Substitutions in a minibinder against a MazF family toxin

The target was a MazF family toxin from Bacillota: MKFQSDLKAKQKFLKITRNIEKKLASIDSEVALEFVDWFERKATYLKQTSQKSSYCPQPDDLQKGDVVWVEFGINVGTELSDRNKKGHYAVVWAIDLGNVIVIPLSSKPIQGSKLSLDLGVIESLNIDNHSNAHSYLKLDAIRSICKRRINRMSKQESGKITLNDETINRIRTFMQENFI

The starting design was a 69-residue minibinder: SEEERERRRELFRKVFDKLTPEEQEQFRRFYRKFIDDFEGGNAPVRLLLIFVLAIRKEELASYFFNFFQ

A model of the two together, with the target as the first chain:
Amino acid sequence: MKFQSDLKAKQKFLKITRNIEKKLASIDSEVALEFVDWFERKATYLKQTSQKSSYCPQPDDLQKGDVVWVEFGINVGTELSDRNKKGHYAVVWAIDLGNVIVIPLSSKPIQGSKLSLDLGVIESLNIDNHSNAHSYLKLDAIRSICKRRINRMSKQESGKITLNDETINRIRTFMQENFI
Amino acid sequence: SEEERERRRELFRKVFDKLTPEEQEQFRRFYRKFIDDFEGGNAPVRLLLIFVLAIRKEELASYFFNFFQ
């Protein structure tokens, strides 16, 4: 039975929606709206998956070592969230069919973190984001994502930026240094 | 949900059991050292993913591709 035709499920949905509004009531409006907007976008992703819709246009020849734009949304606590923006850059580390393991980048240093690597200024990103900020690899935020979350970088002909082998090796070494 | 907790347990077991006893002990030390730097119910799974990549058992990373969806 589809959700539209399930009166019991729709009644439960309305109760949940009212409870969400109550929980958001004392939160700053800008923060609450970012959360609500993200919830709507998750429903869009769920619908696309249910309908087996094609992915949005992907970066050309996506491979390990590429930097791509990823929508992470609003997440829990100090977990990576897209606050005041539509996504983050992330390093592609592995690809299997429609899924990608990514390691996000942040423009802000993380004080006291042992799992953050300063990659410095990546000049290609200045074109896309108009910034000379350092890119910090957030190893603790590594995750698998669906390609539906990936968008082409509009100012890059390939839709992506490719890291050189030296930088890829720095990331690999950083992973190893935390264990061995 | 209970289904989500079961998926996390199954993923962890499938990957962890493919490690050698020495690698399992290395992971336990890694877990104790870093678990407090993570938030959320997926923290053990993310730690295990980082670990298998660090020890160059990248074939095991394939078990993680459908989990975080």
């Amino acid at each position: 039975m589809k959700f539209q035709s399930d009166l019991k499920a729709k009644q439960k949905f309305l109760k949940i929606t009212r409870n969400i509004e109550k929980k958001l009531a004392s939160i700053d409006s800008e923060v609450a709206l970012e959360f609500v907007d993200w919830f709507e976008r998750k429903a869009t992703y769920l619908k696309q998956t249910s309908q087996k819709s094609s992915y949005c246009p992907q970066p050309d020849d996506l491979q390990k070592g590429d930097v791509v734009w990823v929508e992470f949304g609003i997440n829990v606590g100090t977990e990576l969230s897209d606050r005041n923006k539509k996504g983050h850059y992330a390093v592609v580390w592995a690809i299997d069919l429609g899924n990608v393991i990514v390691i996000p980048l942040s423009s802000k240093p993380i004080q006291g973190s042992k799992l953050s690597l300063d990659l410095g200024v990546i000049e290609s990103l200045n074109i896309d984001n108009h910034s000379n900020a350092h890119s910090y690899l957030k190893l603790d935020a590594i995750r698998s994502i669906c390609k539906r979350r990936i968008n082409r970088m509009s100012k890059q002909e390939s839709g992506k930026i490719t890291l050189n082998d030296e930088t890829i090796n720095r990331i690999r070494t950083f992973m190893q240094e935390n264990f061995i | 949900s209970e289904e989500e907790r079961e998926r996390r347990r199954e993923l962890f077991r499938k990957v962890f059991d493919k490690l050698t006893p020495e690698e399992q002990e290395q992971f336990r030390r890694f877990y104790r050292k870093f678990i407090d730097d993570f938030e959320g119910g997926n923290a053990p799974v993310r730690l295990l993913l980082i670990f298998v990549l660090a020890i160059r058992k990248e074939e095991l990373a394939s078990y993680f591709f459908n989990f975080f969806q």

The target site combined a hydrophobic surface (Trp93, Ile101, Leu115, Leu139, Ile142, Met175, Phe179) with polar residues such as Thr78, Glu79 and Ser144. The binder covered it with helices 2 to 4 and adjoining loops. All structures and binding effects described here were computed, not measured.

The first candidate put lysine in place of Phe30 and histidine in place of Phe51, and scored far below the starting design, the initial baseline. Both binder rings had rested against target Phe179. No reliable complex emerged, possibly because too much hydrophobic cover was removed at once.

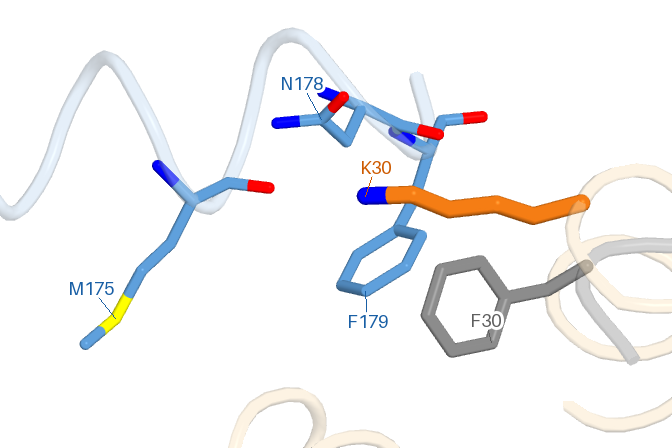
Lysine (orange) in place of Phe30 (gray), overlaid on the baseline pose, with target Met175, Asn178 and Phe179 in blue. Only one of the repeated predictions is pictured each time, with dashes for its possible hydrogen bonds; the text follows the consensus of the predictions, so the two can differ.

With serine in place of Glu39 and proline in place of Gly41, predicted binding was stronger. In the loop after helix 2, serine kept a hydrogen bond to target Thr78 but gave up glutamate's packing and backbone bond there. Proline reached target Val76, where glycine had made no lasting contact, and may also have stiffened the loop. Both substitutions entered the baseline.

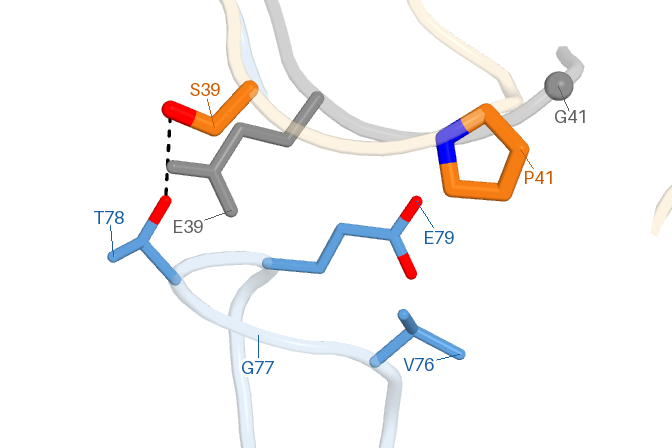
Serine and proline in place of Glu39 and Gly41, beside target Val76 through Glu79.

Glutamate in place of Arg32 and isoleucine in place of Leu47 were predicted to weaken binding greatly. Neither original helical residue had steadily touched the target, so the contacts did not explain why this candidate could not be placed reliably.

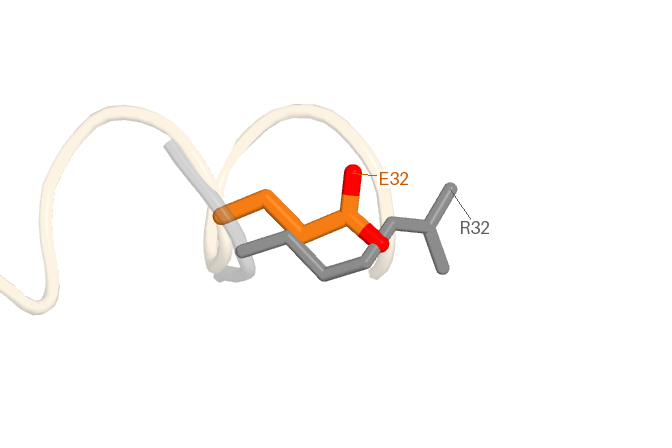
Glutamate in place of Arg32, overlaid on the baseline pose, with no target residue nearby.

Lysine in place of Phe30, with glycine in place of Arg56, scored below the baseline. The lysine lay against target Phe179 and Ile180 and hydrogen-bonded to the Asn178 backbone, while glycine removed a positive loop charge near target Arg172. Binder Ala54 lost Phe179 as Phe34 and Leu47 gained it. These mostly favorable-looking changes left the decline unexplained.

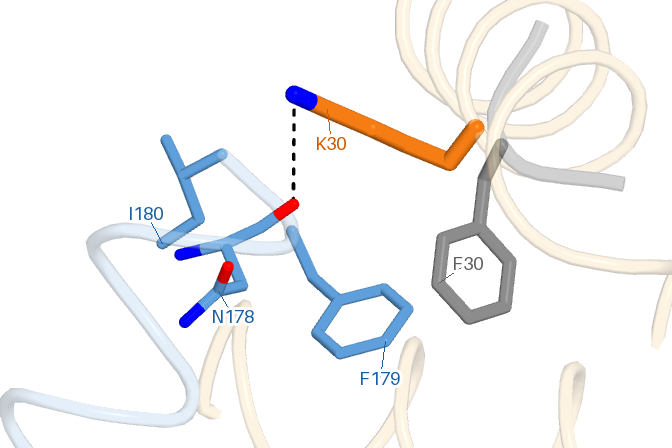
Lysine in place of Phe30, with target Asn178, Phe179 and Ile180.

For lysine in place of Phe30 and alanine in place of Pro44, predicted affinity was much lower. The binding mode became uncertain. Binder Pro44 had no steady target contact, but may have helped shape helix 3.

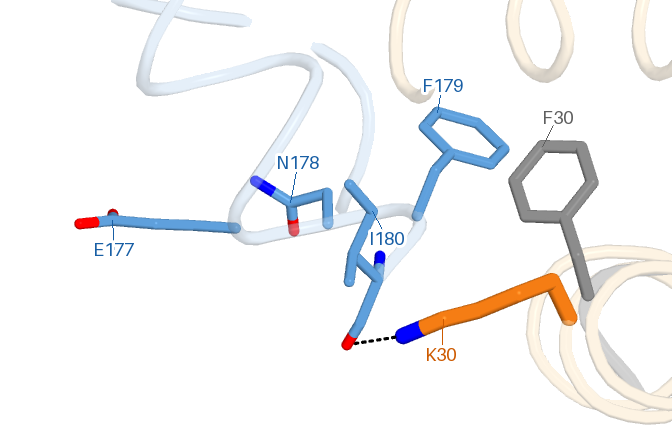
Lysine in place of Phe30, beside target Glu177 through Ile180.

A candidate with tyrosine in place of Phe30 and aspartate in place of Ala54 was expected to be a far weaker binder. It gave no dependable complex. Alanine on helix 3 had sat against target Met175 and Phe179, where burying a carboxylate would probably be costly, though the tyrosine could also have contributed.

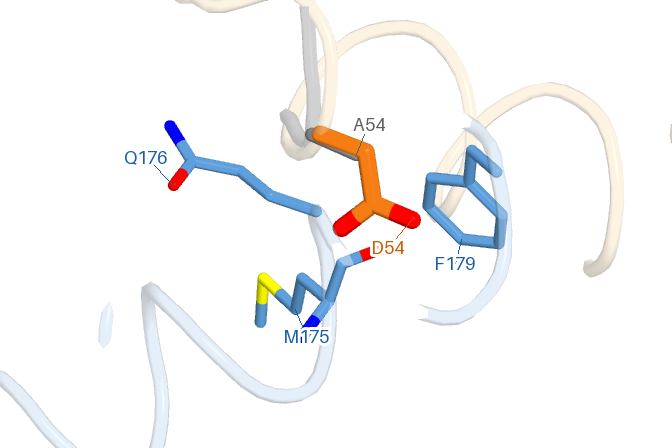
Aspartate in place of Ala54, overlaid on the baseline pose, with target Met175, Gln176 and Phe179.

Lysine in place of Phe30, isoleucine in place of Leu47 and proline in place of Tyr63 scored far below the baseline. The binder's placement was unresolved. Of the replaced residues, only Phe30 had consistently touched the target, but proline may have disrupted helix 4.

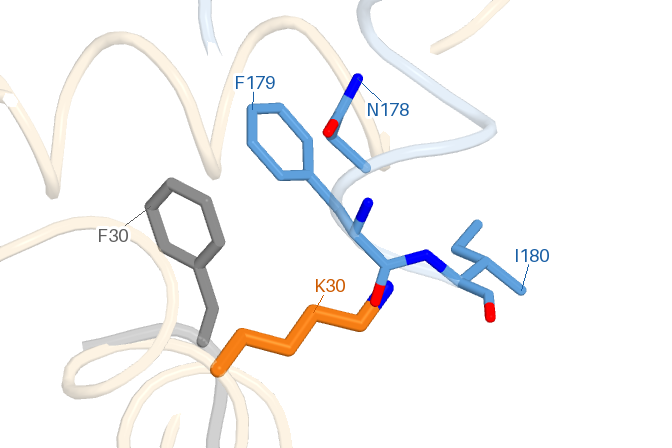
Lysine in place of Phe30, overlaid on the baseline pose, with target Asn178 through Ile180.

Lysine in place of Phe30, glycine in place of Arg56 and leucine in place of Ala61 were predicted to strengthen binding, and all were carried forward. Lysine again met target Phe179 and the Asn178 backbone. Only Leu61, on helix 4, distinguished this candidate from the earlier lysine and glycine pair, so it made the difference in that setting. Yet it merely grazed target Ala94 and Ile101, much as alanine had grazed Ile101, leaving the reason unclear.

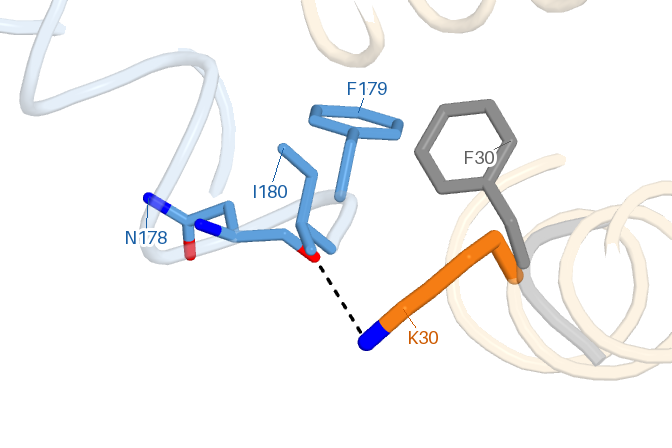
Lysine in place of Phe30, near target Asn178, Phe179 and Ile180.

With asparagine in place of both Phe34 and Asp37 on helix 2, predicted binding was much weaker. The ring had spanned target Lys114, Leu115, Asn178 and Phe179, whereas the small polar replacement reached only Phe179. Binder position 37 still touched Leu115, making the lost ring the likelier cause.

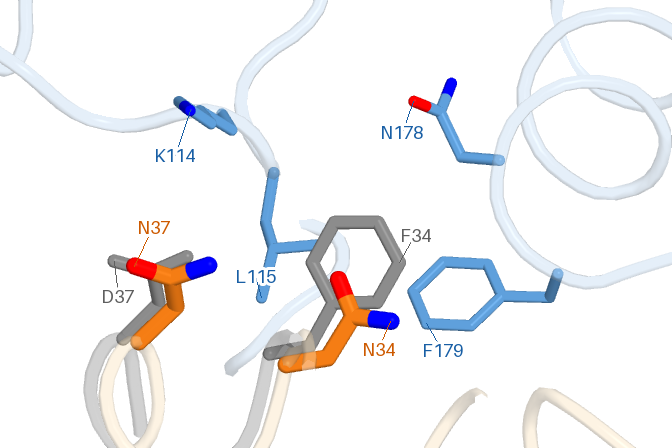
Asparagines in place of Phe34 and Asp37, with target Lys114, Leu115, Asn178 and Phe179.

Valine in place of both Lys30 and Phe34 left predicted affinity about the same, and the baseline stood. Val34 also reached only target Phe179, and Val30 traded the backbone hydrogen bond for contact with target Ile180. Nonpolar packing here, plus new contacts from binder Arg46 to target Ala141 and Ile142, may have offset the missing ring.

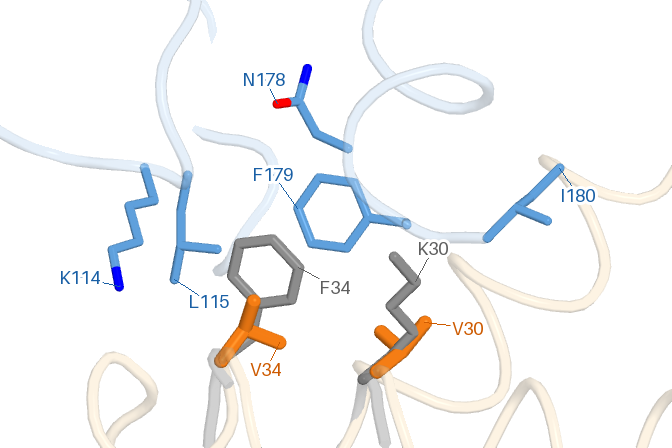
Valines in place of Lys30 and Phe34, with target Lys114, Leu115 and Asn178 through Ile180.

Glutamate in place of Ser39 and serine in place of Gln69 lowered predicted affinity. Glutamate regained its bond to the target Thr78 backbone, while the binder's last residue shifted its faint contacts from around target Ser144 to Lys42 and Arg149. An added hydrogen bond was thus no guarantee of improvement.

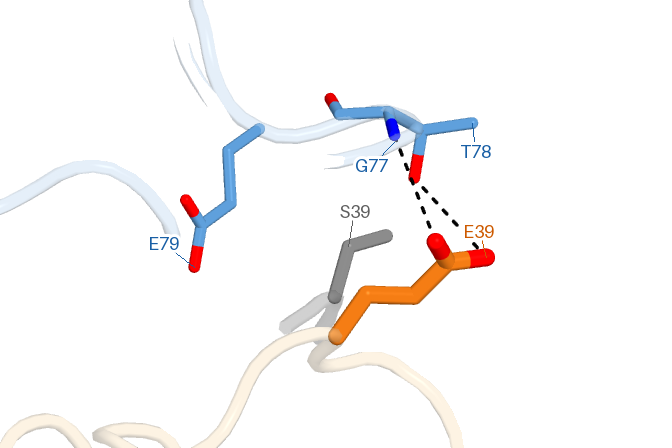
Glutamate in place of Ser39, with target Gly77, Thr78 and Glu79.

The candidate with arginine in place of Gln26, leucine in place of Lys30 and threonine in place of Ile55 scored far below the baseline. No trustworthy pose resulted. Glutamine and lysine had bonded to the target backbone at Phe179 and Asn178, respectively, and isoleucine had brushed Ile180, so the hold on the target's C-terminus may have suffered.

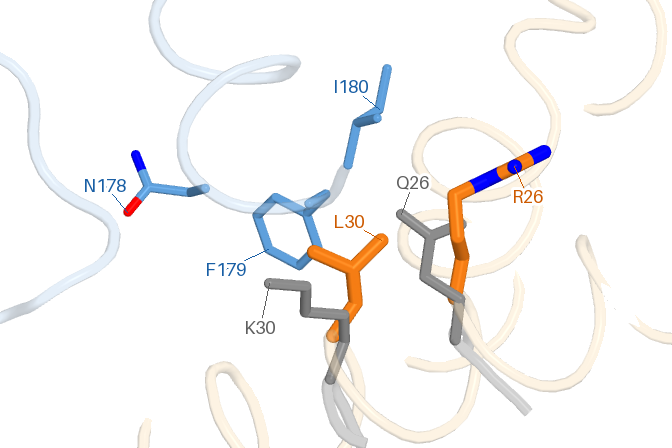
Arginine and leucine in place of Gln26 and Lys30, overlaid on the baseline pose, with target Asn178 through Ile180.

Predicted binding was weaker with asparagine in place of Phe34 and serine in place of Gln69. Asparagine again retained only target Phe179. Serine made backbone hydrogen bonds with target Arg143 and Arg149, apparently too little compensation, and binder Phe68 lost its own bond to Arg143.

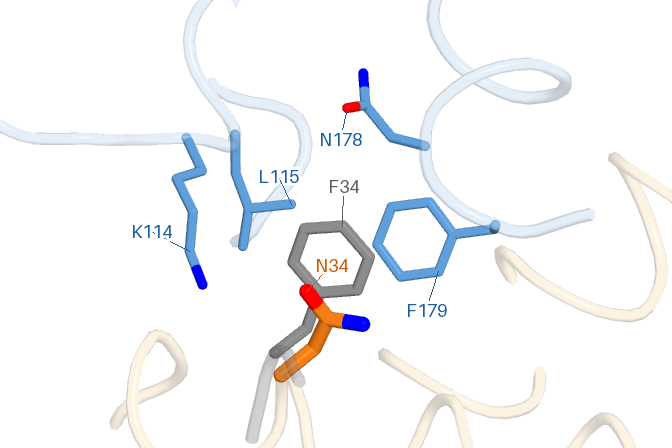
Asparagine in place of Phe34, with target Lys114, Leu115, Asn178 and Phe179.

Isoleucine in place of both Phe12 and Leu47 scored above the baseline, and both were kept. Position 12, on helix 1, had no steady target contact before or after, and position 47 eased away from target Phe179. Binder Lys30 and Ala54 gained contacts with target Ile180, suggesting an indirect benefit from resettled helices.

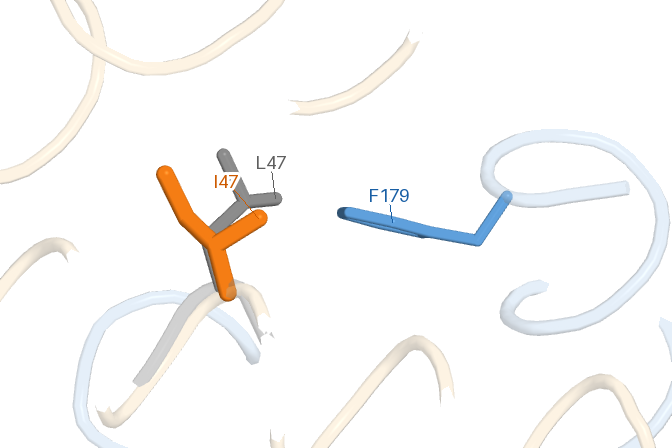
Isoleucine in place of Leu47, beside target Phe179.

Isoleucine in place of Phe64 and tyrosine in place of Phe67 were predicted to weaken binding sharply. Binder positions 64 and 68 lost backbone hydrogen bonds to target Ser144, position 67 lost its light touch there, and Asn66 lost its bond to target Asn99. The original rings may have held the binder's tail in register.

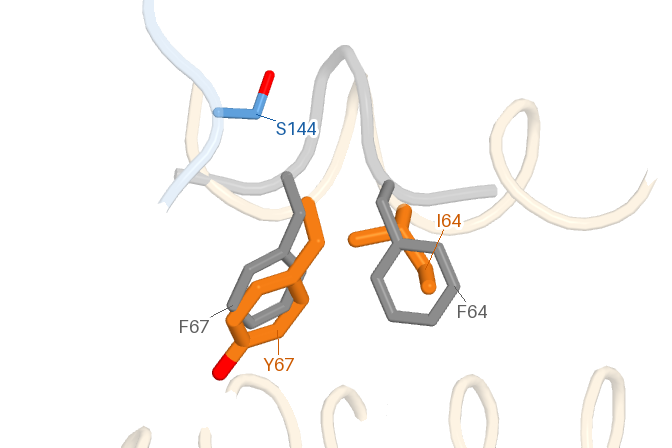
Isoleucine and tyrosine in place of Phe64 and Phe67, with target Ser144.

With phenylalanine in place of Arg46, tyrosine in place of Ile50 and leucine in place of Ala54, predicted affinity was far lower. The complex could not be modelled reliably. Phenylalanine could not reproduce arginine's salt bridge to target Glu79, and the other, enlarged side chains probably crowded helix 3 against target Leu139, Ile142 and Met175.

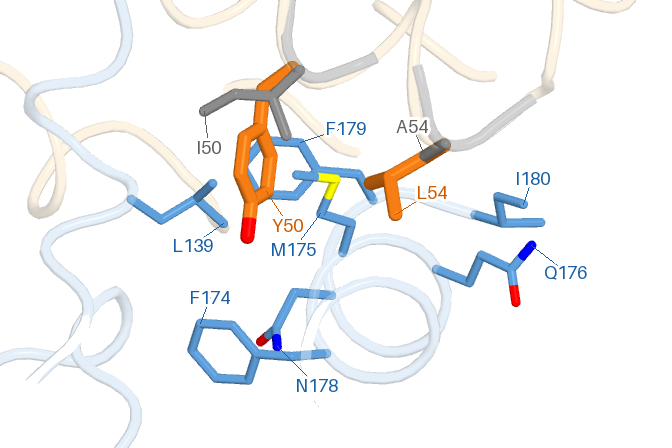
Tyrosine and leucine in place of Ile50 and Ala54, overlaid on the baseline pose, near target Leu139, Met175 and Phe179.

Asparagine in place of Phe34, aspartate in place of Ser39 and leucine in place of Ile50 were expected to give a much weaker binder. Leucine preserved isoleucine's contacts, and aspartate added a bond to the target Thr78 backbone while leaving Glu79. Asparagine lost target Leu115 and Asn178, and was the leading suspect because every candidate carrying it at position 34 had declined.

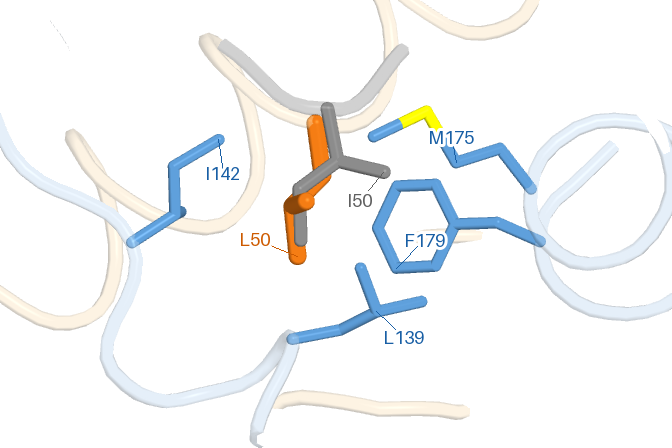
Leucine in place of Ile50, with target Leu139, Ile142, Met175 and Phe179.

The best design carried Ile12, Lys30, Ser39, Pro41, Ile47, Gly56 and Leu61, and scored far above the start with a confidently predicted interface: SEEERERRRELIRKVFDKLTPEEQEQFRRKYRKFIDDFSGPNAPVRILLIFVLAIGKEELLSYFFNFFQ

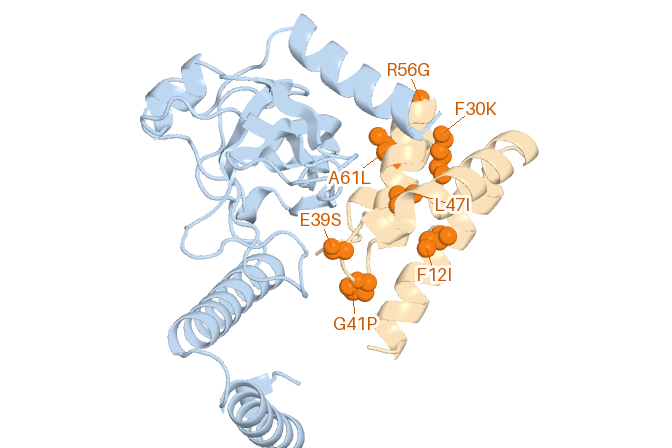
The final complex, with the target pale blue, the binder pale orange and substituted side chains as orange spheres.

The predictions favored a broad hydrophobic face. Binder Phe34 and Phe38 covered target Leu115, aliphatic Leu49, Ile50 and Leu53 and small Ala54 met the surface around target Ile142 and Met175, and Phe65 lay across the target strands around Ile95 and Ile101. Polar anchors accompanied it: binder Arg46 paired with target Glu79, Ser39 bonded to target Thr78 beside the Pro41 contact with Val76, and the tail made backbone bonds with target Arg143 and Ser144. Binder Lys30 offered both packing and hydrogen bonding at the target's C-terminus, but was favored only alongside Gly56 and Leu61.

Although substitutions were always tested in combination, the predictions argued against asparagine at binder position 34, charge or bulk at 54, aromatics at 46 and 50, proline within helix 4, and replacing Phe64 and Phe67 together.